The target is the bacterial regulatory protein RecX.

Target sequence: MRAPAWKRLVDQLTDEGYESPYLDRLRRRLDVYQAQRELEKEILQEMAAALGRAEEKVLVALLELELLGRRVDRLEAEGAEELAEAVLRFNAKRREARQRLWELVIHREALGFRNHRILEEFYPIPPPRRPRA

Starting minibinder sequence: SPNPPRPLTRVERRQVRLFLALVRRGLESGDPDDRDNVVMSLVLLGGIADLTGRPEIIEAAVRILAA

All structures and outcomes described here are predictions from a structural model, plausible but not verified by measurement.

## Step 1: V43L

V43L lengthens a hydrophobic side chain on binder helix 2. The starting design has no reliable placement on RecX, so the valine's contacts are unknown. For V43L, the model expects binding to rise sharply, and the variant becomes the current lead. The leucine sits among target L26, L30, Y33 and L44. Its extra reach probably lets it anchor the helix in this largely nonpolar patch.

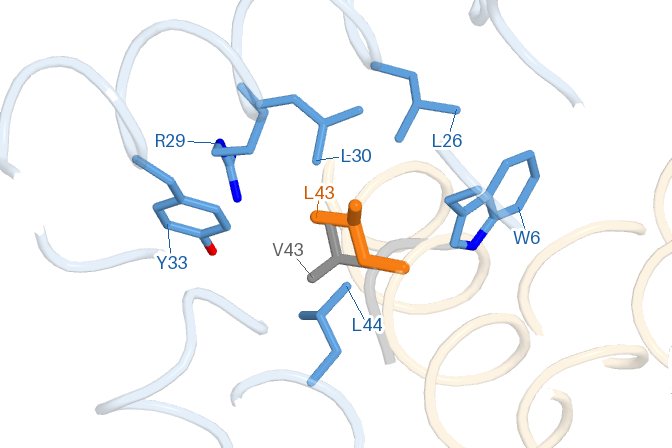
V43L, with the old side chain in gray, the new one in orange, and target residues including L26, L30, Y33 and L44 in blue. Dashes in these pictures mark polar contacts in a single prediction; the text follows the consensus of the predictions, so the two can differ.

## Step 2: L18M

L18M replaces a leucine on binder helix 1 that rests against target F122. The predicted binding verdict is favorable, and the mutation is carried forward. Methionine keeps target F122 and adds I118, perhaps because its flexible, unbranched chain fits between them. Elsewhere, binder Q15 gains a hydrogen bond to target E55, while binder L42 loses contact with target W6.

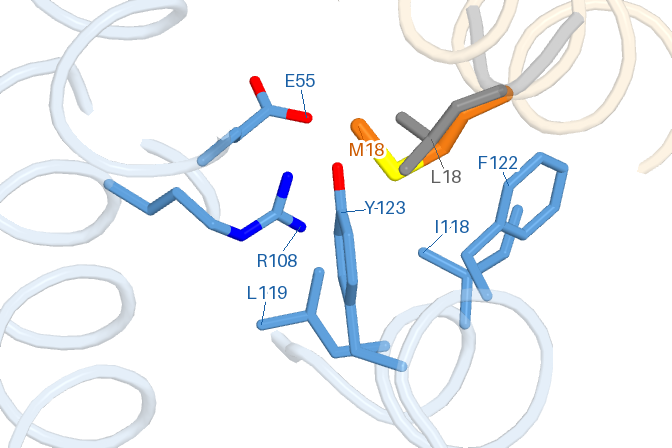
L18M near target I118, L119 and F122.

## Step 3: M18I/N37L

Binder M18 touches target I118 and F122, while binder N37, on helix 2, meets target F113 and hydrogen-bonds to the backbone of R114 and N115. In simulations of the complex, M18I/N37L is predicted to bind far less favorably than the current lead. It cannot be placed reliably, so its contacts are unknown. Leucine cannot make asparagine's side-chain hydrogen bonds, a plausible cost, but the branched isoleucine may also contribute.

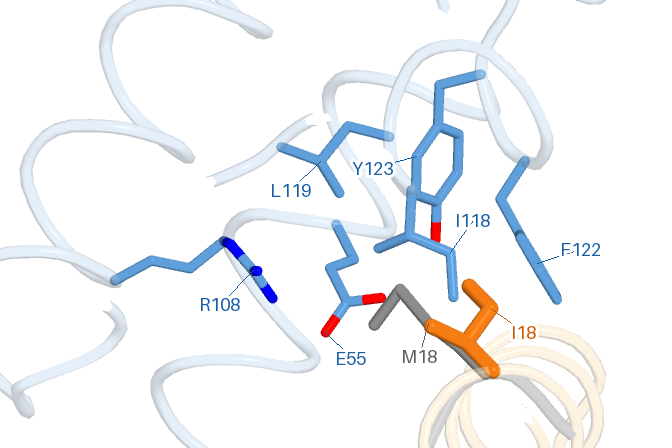
M18I laid onto the earlier design's pose, near target I118, L119 and F122.

## Step 4: L65Y

L65Y alters a leucine on binder helix 3 that contacts target Y22 and L23. Under this variant, interaction with the target is predicted to be disfavored. The tyrosine lies against target L13 and Y18 instead, and binder G26 loses its backbone hydrogen bond to target Y22. The larger ring may shift how the two proteins meet here.

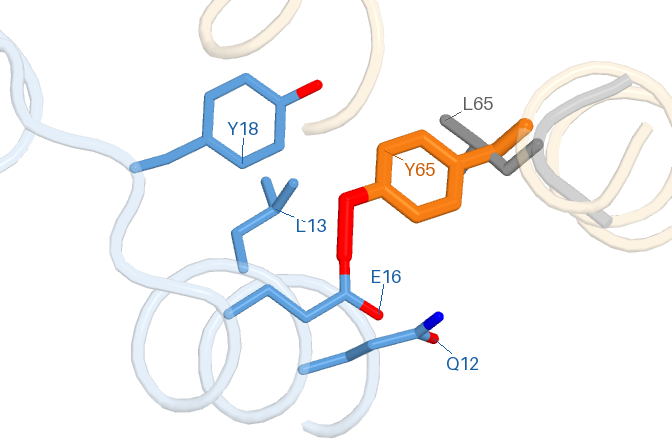
L65Y near target L13 and Y18, with the old binder laid onto the new pose.

## Step 5: L27V

L27V shortens a side chain on binder helix 1 that leans on target Y22. The computed outcome leaves the complex about as stable as before, and the mutation is not kept. Valine still reaches target Y22, which suggests that a smaller hydrophobic residue suffices for this contact.

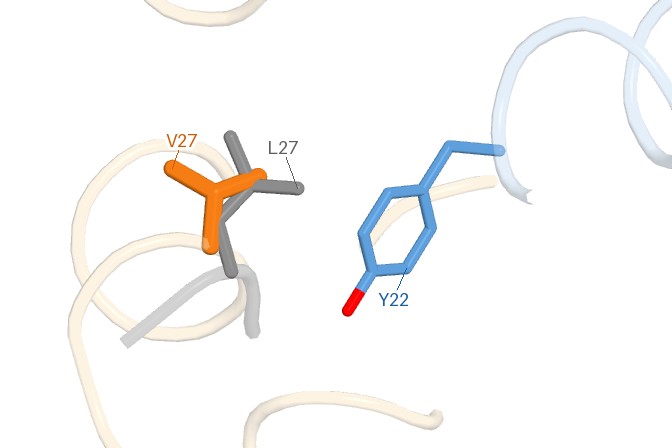
L27V beside target Y22.

## Step 6: G26D

G26D adds an acidic side chain to binder helix 1, where the glycine backbone hydrogen-bonds to target Y22. The model expects binding to fall steeply. The aspartate finds no lasting partner, and the hydrogen bond disappears. Glycine may permit a backbone shape or close approach that aspartate does not.

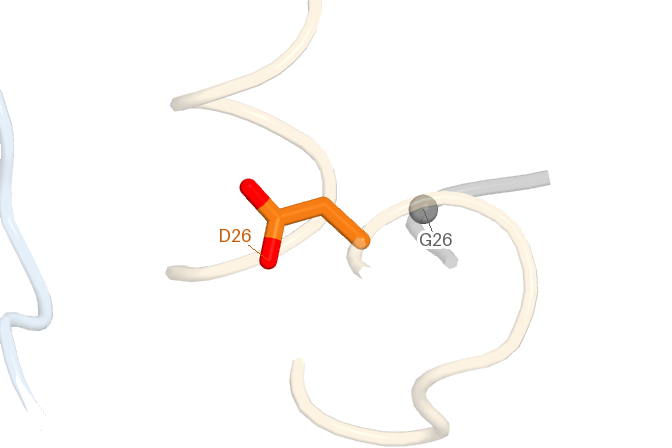
G26D, with no target residue close enough to be drawn.

## Step 7: N3S

N3S changes an asparagine in the binder's N-terminal loop that hydrogen-bonds to target Q45. The predicted verdict on binding is neutral, and the current lead stands. Serine makes no persistent contact, while gains elsewhere include a salt bridge from binder D36 to target R25. Either the loop's hydrogen bond matters little or these gains offset it.

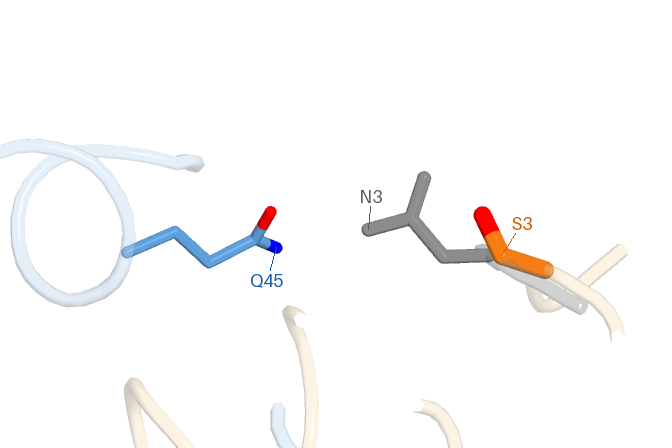
N3S near target Q45.

## Step 8: G47S

G47S replaces a glycine on binder helix 2 that only grazes target W6, L44 and Q45. In simulations, the variant is predicted to bind less favorably than the current lead. Serine contacts target L44, but binder L44 loses target M47, and binder D50 and L51 lose target Q45. Even a small side chain may push these closely spaced helices apart.

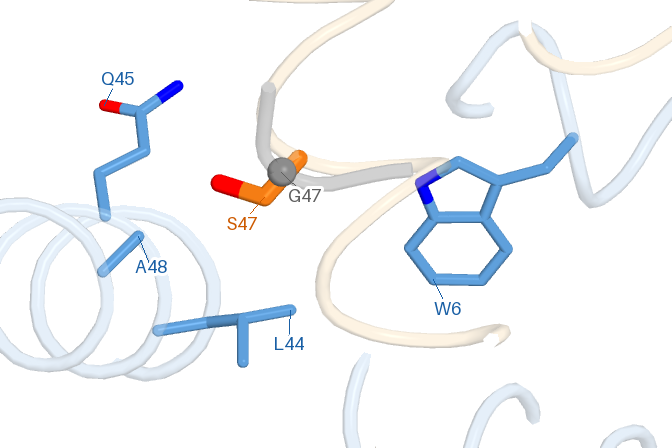
G47S facing target W6, L44, Q45 and A48.

## Step 9: L43D/L51N

Both mutations lie on binder helix 2. In the current lead, binder L43 contacts target W6, L26, R29, Y33 and L44, and binder L51 meets target Q45. Under L43D/L51N, interaction is expected to be strongly disfavored. The aspartate only brushes target L44, and the asparagine scarcely reaches target Q45. A charge in the hydrophobic patch is a likely cause, although the two effects cannot be separated.

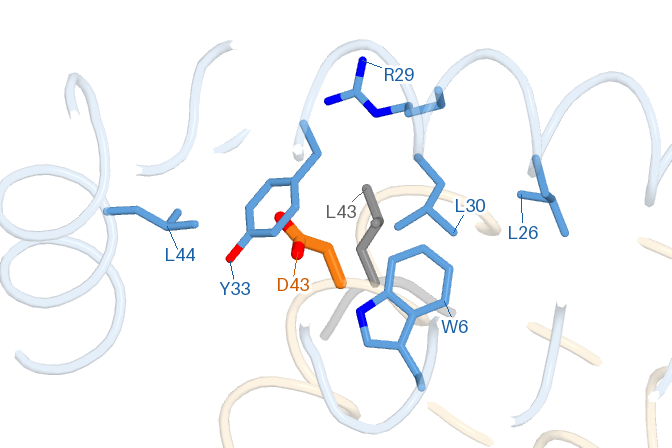
L43D with target W6, L26, R29, Y33 and L44.

## Step 10: I48Y

I48Y enlarges a residue on binder helix 2 that lightly touches target A48. The mutation is predicted to destabilize the complex. Tyrosine rests on target A48 and hydrogen-bonds to its backbone, but binder Q15 loses its own bond to that backbone, and binder G26 loses its bond to target Y22. The ring appears to gain its contact at the expense of existing ones.

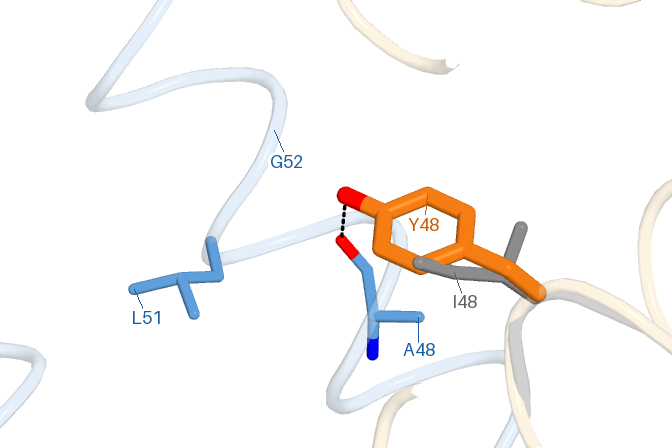
I48Y near target A48, L51 and G52.

## Step 11: L43W/L65N

Binder L43 occupies the patch around target L26, Y33 and L44, and binder L65 contacts target Y22 and L23. For L43W/L65N, the model expects a large fall in binding. Tryptophan touches target L44 and M47 but leaves the rest of the patch, and asparagine only skims target L9. The indole may be too bulky, though the loss of a hydrophobic residue at binder position 65 could matter as much.

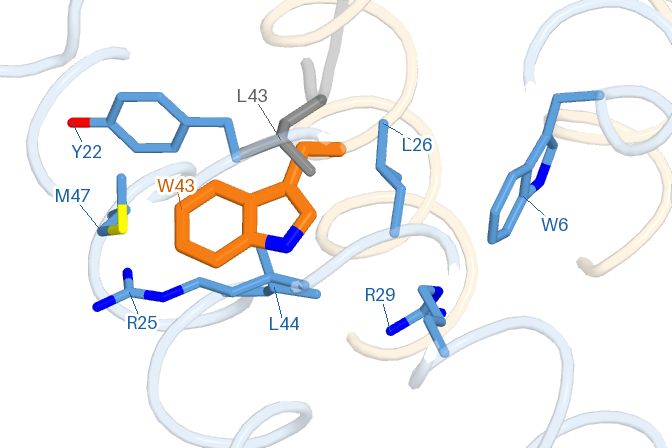
L43W with target W6, L26, L44 and M47.

## Step 12: R14F/G46M

Binder R14, on helix 1, contacts target L59 and hydrogen-bonds to the backbone of target F122. Binder G46, on helix 2, just reaches target W6. For R14F/G46M, the computed binding verdict is strongly unfavorable. Phenylalanine meets target L59, F122 and Y123, and methionine lies against target W6, but binder helix 3 loses contacts with target L13 and Y18. Bulk in place of glycine may displace that part of the target, although neither mutation is tested alone.

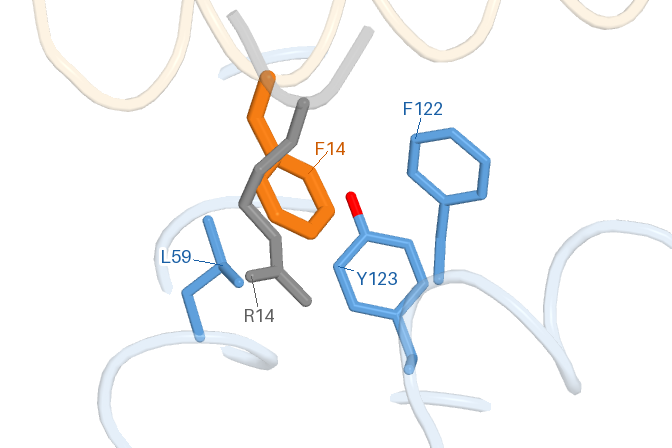
R14F beside target L59, F122 and Y123.

## Step 13: V11H

V11H replaces a valine on binder helix 1 that sits against target G52 and E56. In the simulated complex, the variant is expected to bind less favorably than the current lead. Histidine hydrogen-bonds to target E55 and the backbone of target G52, while binder R14 loses its bond to target F122. The new bonds may not repay the cost of stripping water from polar groups and rearranging neighbors.

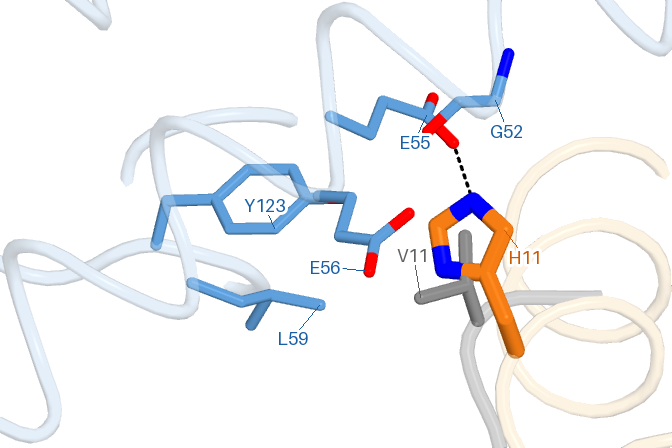
V11H near target G52, E55 and E56.

## Step 14: L44F/L51E

On helix 2, binder L44 contacts target M47, A48 and F113, and binder L51 touches target Q45. Under L44F/L51E, interaction is predicted to be heavily disfavored. Phenylalanine keeps target F113 but otherwise shifts to target L44 and L111. Glutamate has no consistent partner, and binder D50 also loses target Q45. Ring bulk, the new charge or both could be responsible.

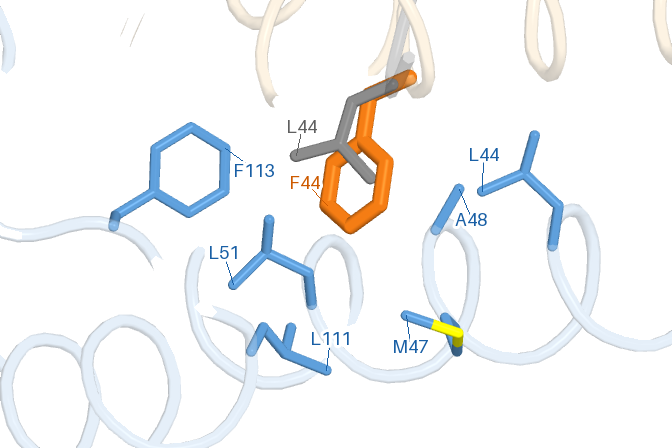
Binder L44F among target L44, M47, A48, L111 and F113.

## Step 15: V11A/D50N

Binder V11 rests on target G52 and E56, and binder D50, on helix 2, contacts target Q45. The modelled outcome of V11A/D50N is a much less stable complex. Alanine makes only a glancing contact with target L59, and asparagine moves to target K41. Alanine may be too small to cover valine's site, but removing the aspartate's charge could also contribute.

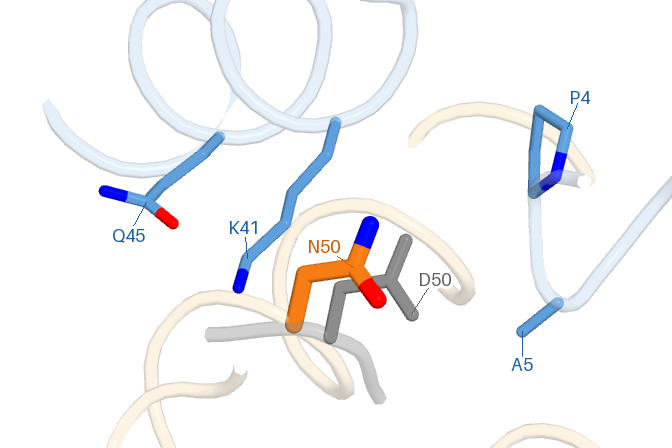
D50N near target P4, A5, K41 and Q45.

## Step 16: R14I/L44Q

Binder R14 touches target L59 and hydrogen-bonds to the target F122 backbone, while binder L44 meets target M47, A48 and F113. For R14I/L44Q, the model expects binding to rise, and both mutations enter the current lead. Isoleucine lies against target L59, F122 and Y123, and glutamine against target L51 and F113. Target R25 gains a salt bridge with binder D36, but also has the like charge of binder R35 nearby.

Isoleucine plausibly suits its nonpolar surroundings. However, phenylalanine reaches the same residues in step 12, so these contacts alone do not explain the result, and neither mutation can take sole credit.

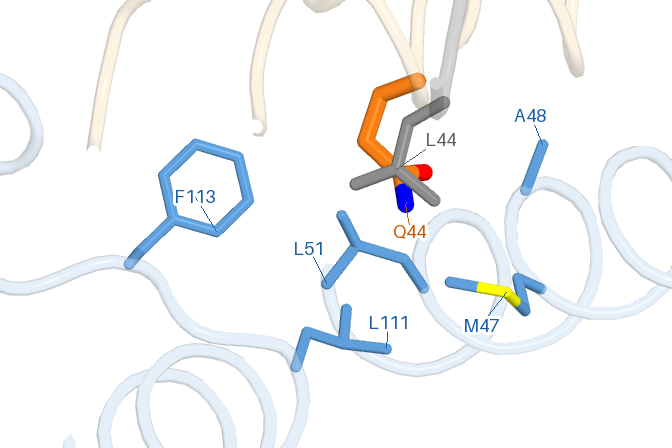
L44Q among target M47, A48, L51 and F113.

## Step 17: M40K

M40K puts a positive charge on binder helix 2, where methionine lies along target L111, G112 and F113. The predicted binding verdict is very unfavorable. Lysine keeps target G112 and F113, but loses L111 and comes close to target R29. Charge repulsion and reduced hydrophobic contact probably combine.

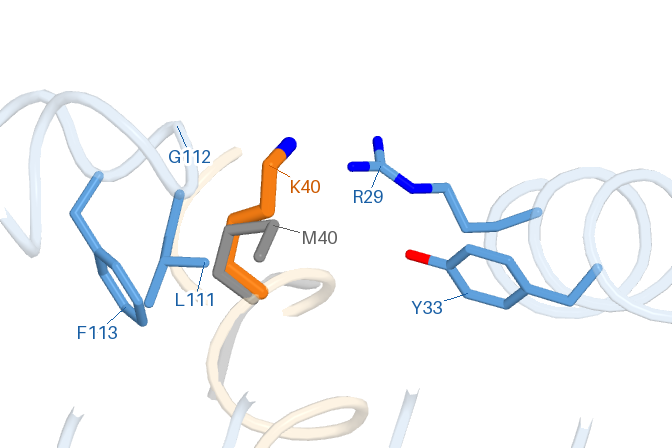
M40K near target R29, L111, G112 and F113.

## Step 18: M18F/R25I

On helix 1, binder M18 now contacts target I118, L119 and F122, and binder R25 forms a salt bridge with target E121. In simulations, M18F/R25I is predicted to bind far less favorably than the current lead. No dependable arrangement of the complex emerges. Isoleucine cannot form the salt bridge and a rigid ring may not fit methionine's site, but the share of each is unknown.

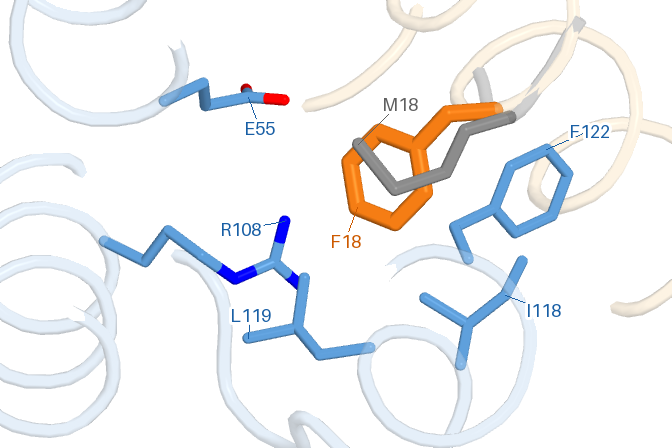
M18F laid onto the earlier design's pose, near target I118, L119 and F122.

## Step 19: Q44M

Q44M replaces the binder glutamine that touches target L51 and F113. The mutation is predicted to leave the stability of the complex essentially unchanged, and it is not kept. Methionine retains these contacts and adds target M47 and A48, while binder I14 loses target Y123. The position seems to accept a flexible side chain, whether polar or nonpolar.

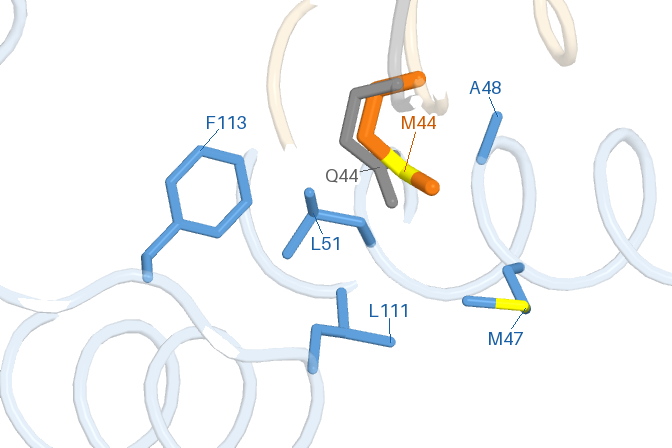
Q44M among target M47, A48, L51 and F113.

## The final design and what RecX favors

The best design in the predictions is that of step 16. It carries R14I/L18M/V43L/L44Q, has a confidently modelled interface and ranks far above the start.

Final sequence: SPNPPRPLTRVERIQVRMFLALVRRGLESGDPDDRDNVVMSLLQLGGIADLTGRPEIIEAAVRILAA

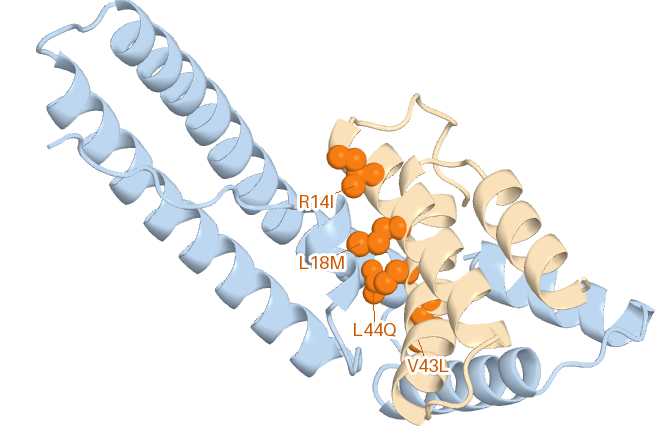
The whole final complex, with the target in pale blue, the binder in pale orange and side chains that differ from the start as orange spheres.

The predictions favor a binder that sets medium-sized hydrophobic side chains against the nonpolar patches of RecX. The clearest cases are binder L43 near target L26 and L30, binder M18 against target I118, L119 and F122, and binder M40 along target L111 to F113. On the binder, valine is preferred to histidine at 11 and leucine to tyrosine at 65, while isoleucine at 14 is supported only as part of a pair. Binder position 44 accepts glutamine or methionine, and 27 accepts leucine or valine.

Polar contacts surround these patches. Binder Q15 pairs with target E55, binder R25 with target E121, binder D36 with target R25, and binder N37 with the target backbone at R114 and N115. None of these is tested alone.

The predictions favor keeping glycine at binder positions 26 and 47, and possibly 46. They disfavor lysine at 40, tyrosine at 48 and, on the weaker evidence of paired mutations, a charged or very bulky residue at 43 or a polar one at 51. An added hydrogen bond is not enough: at binder positions 11 and 48, new bonds come with the loss of existing ones and weaker predicted binding.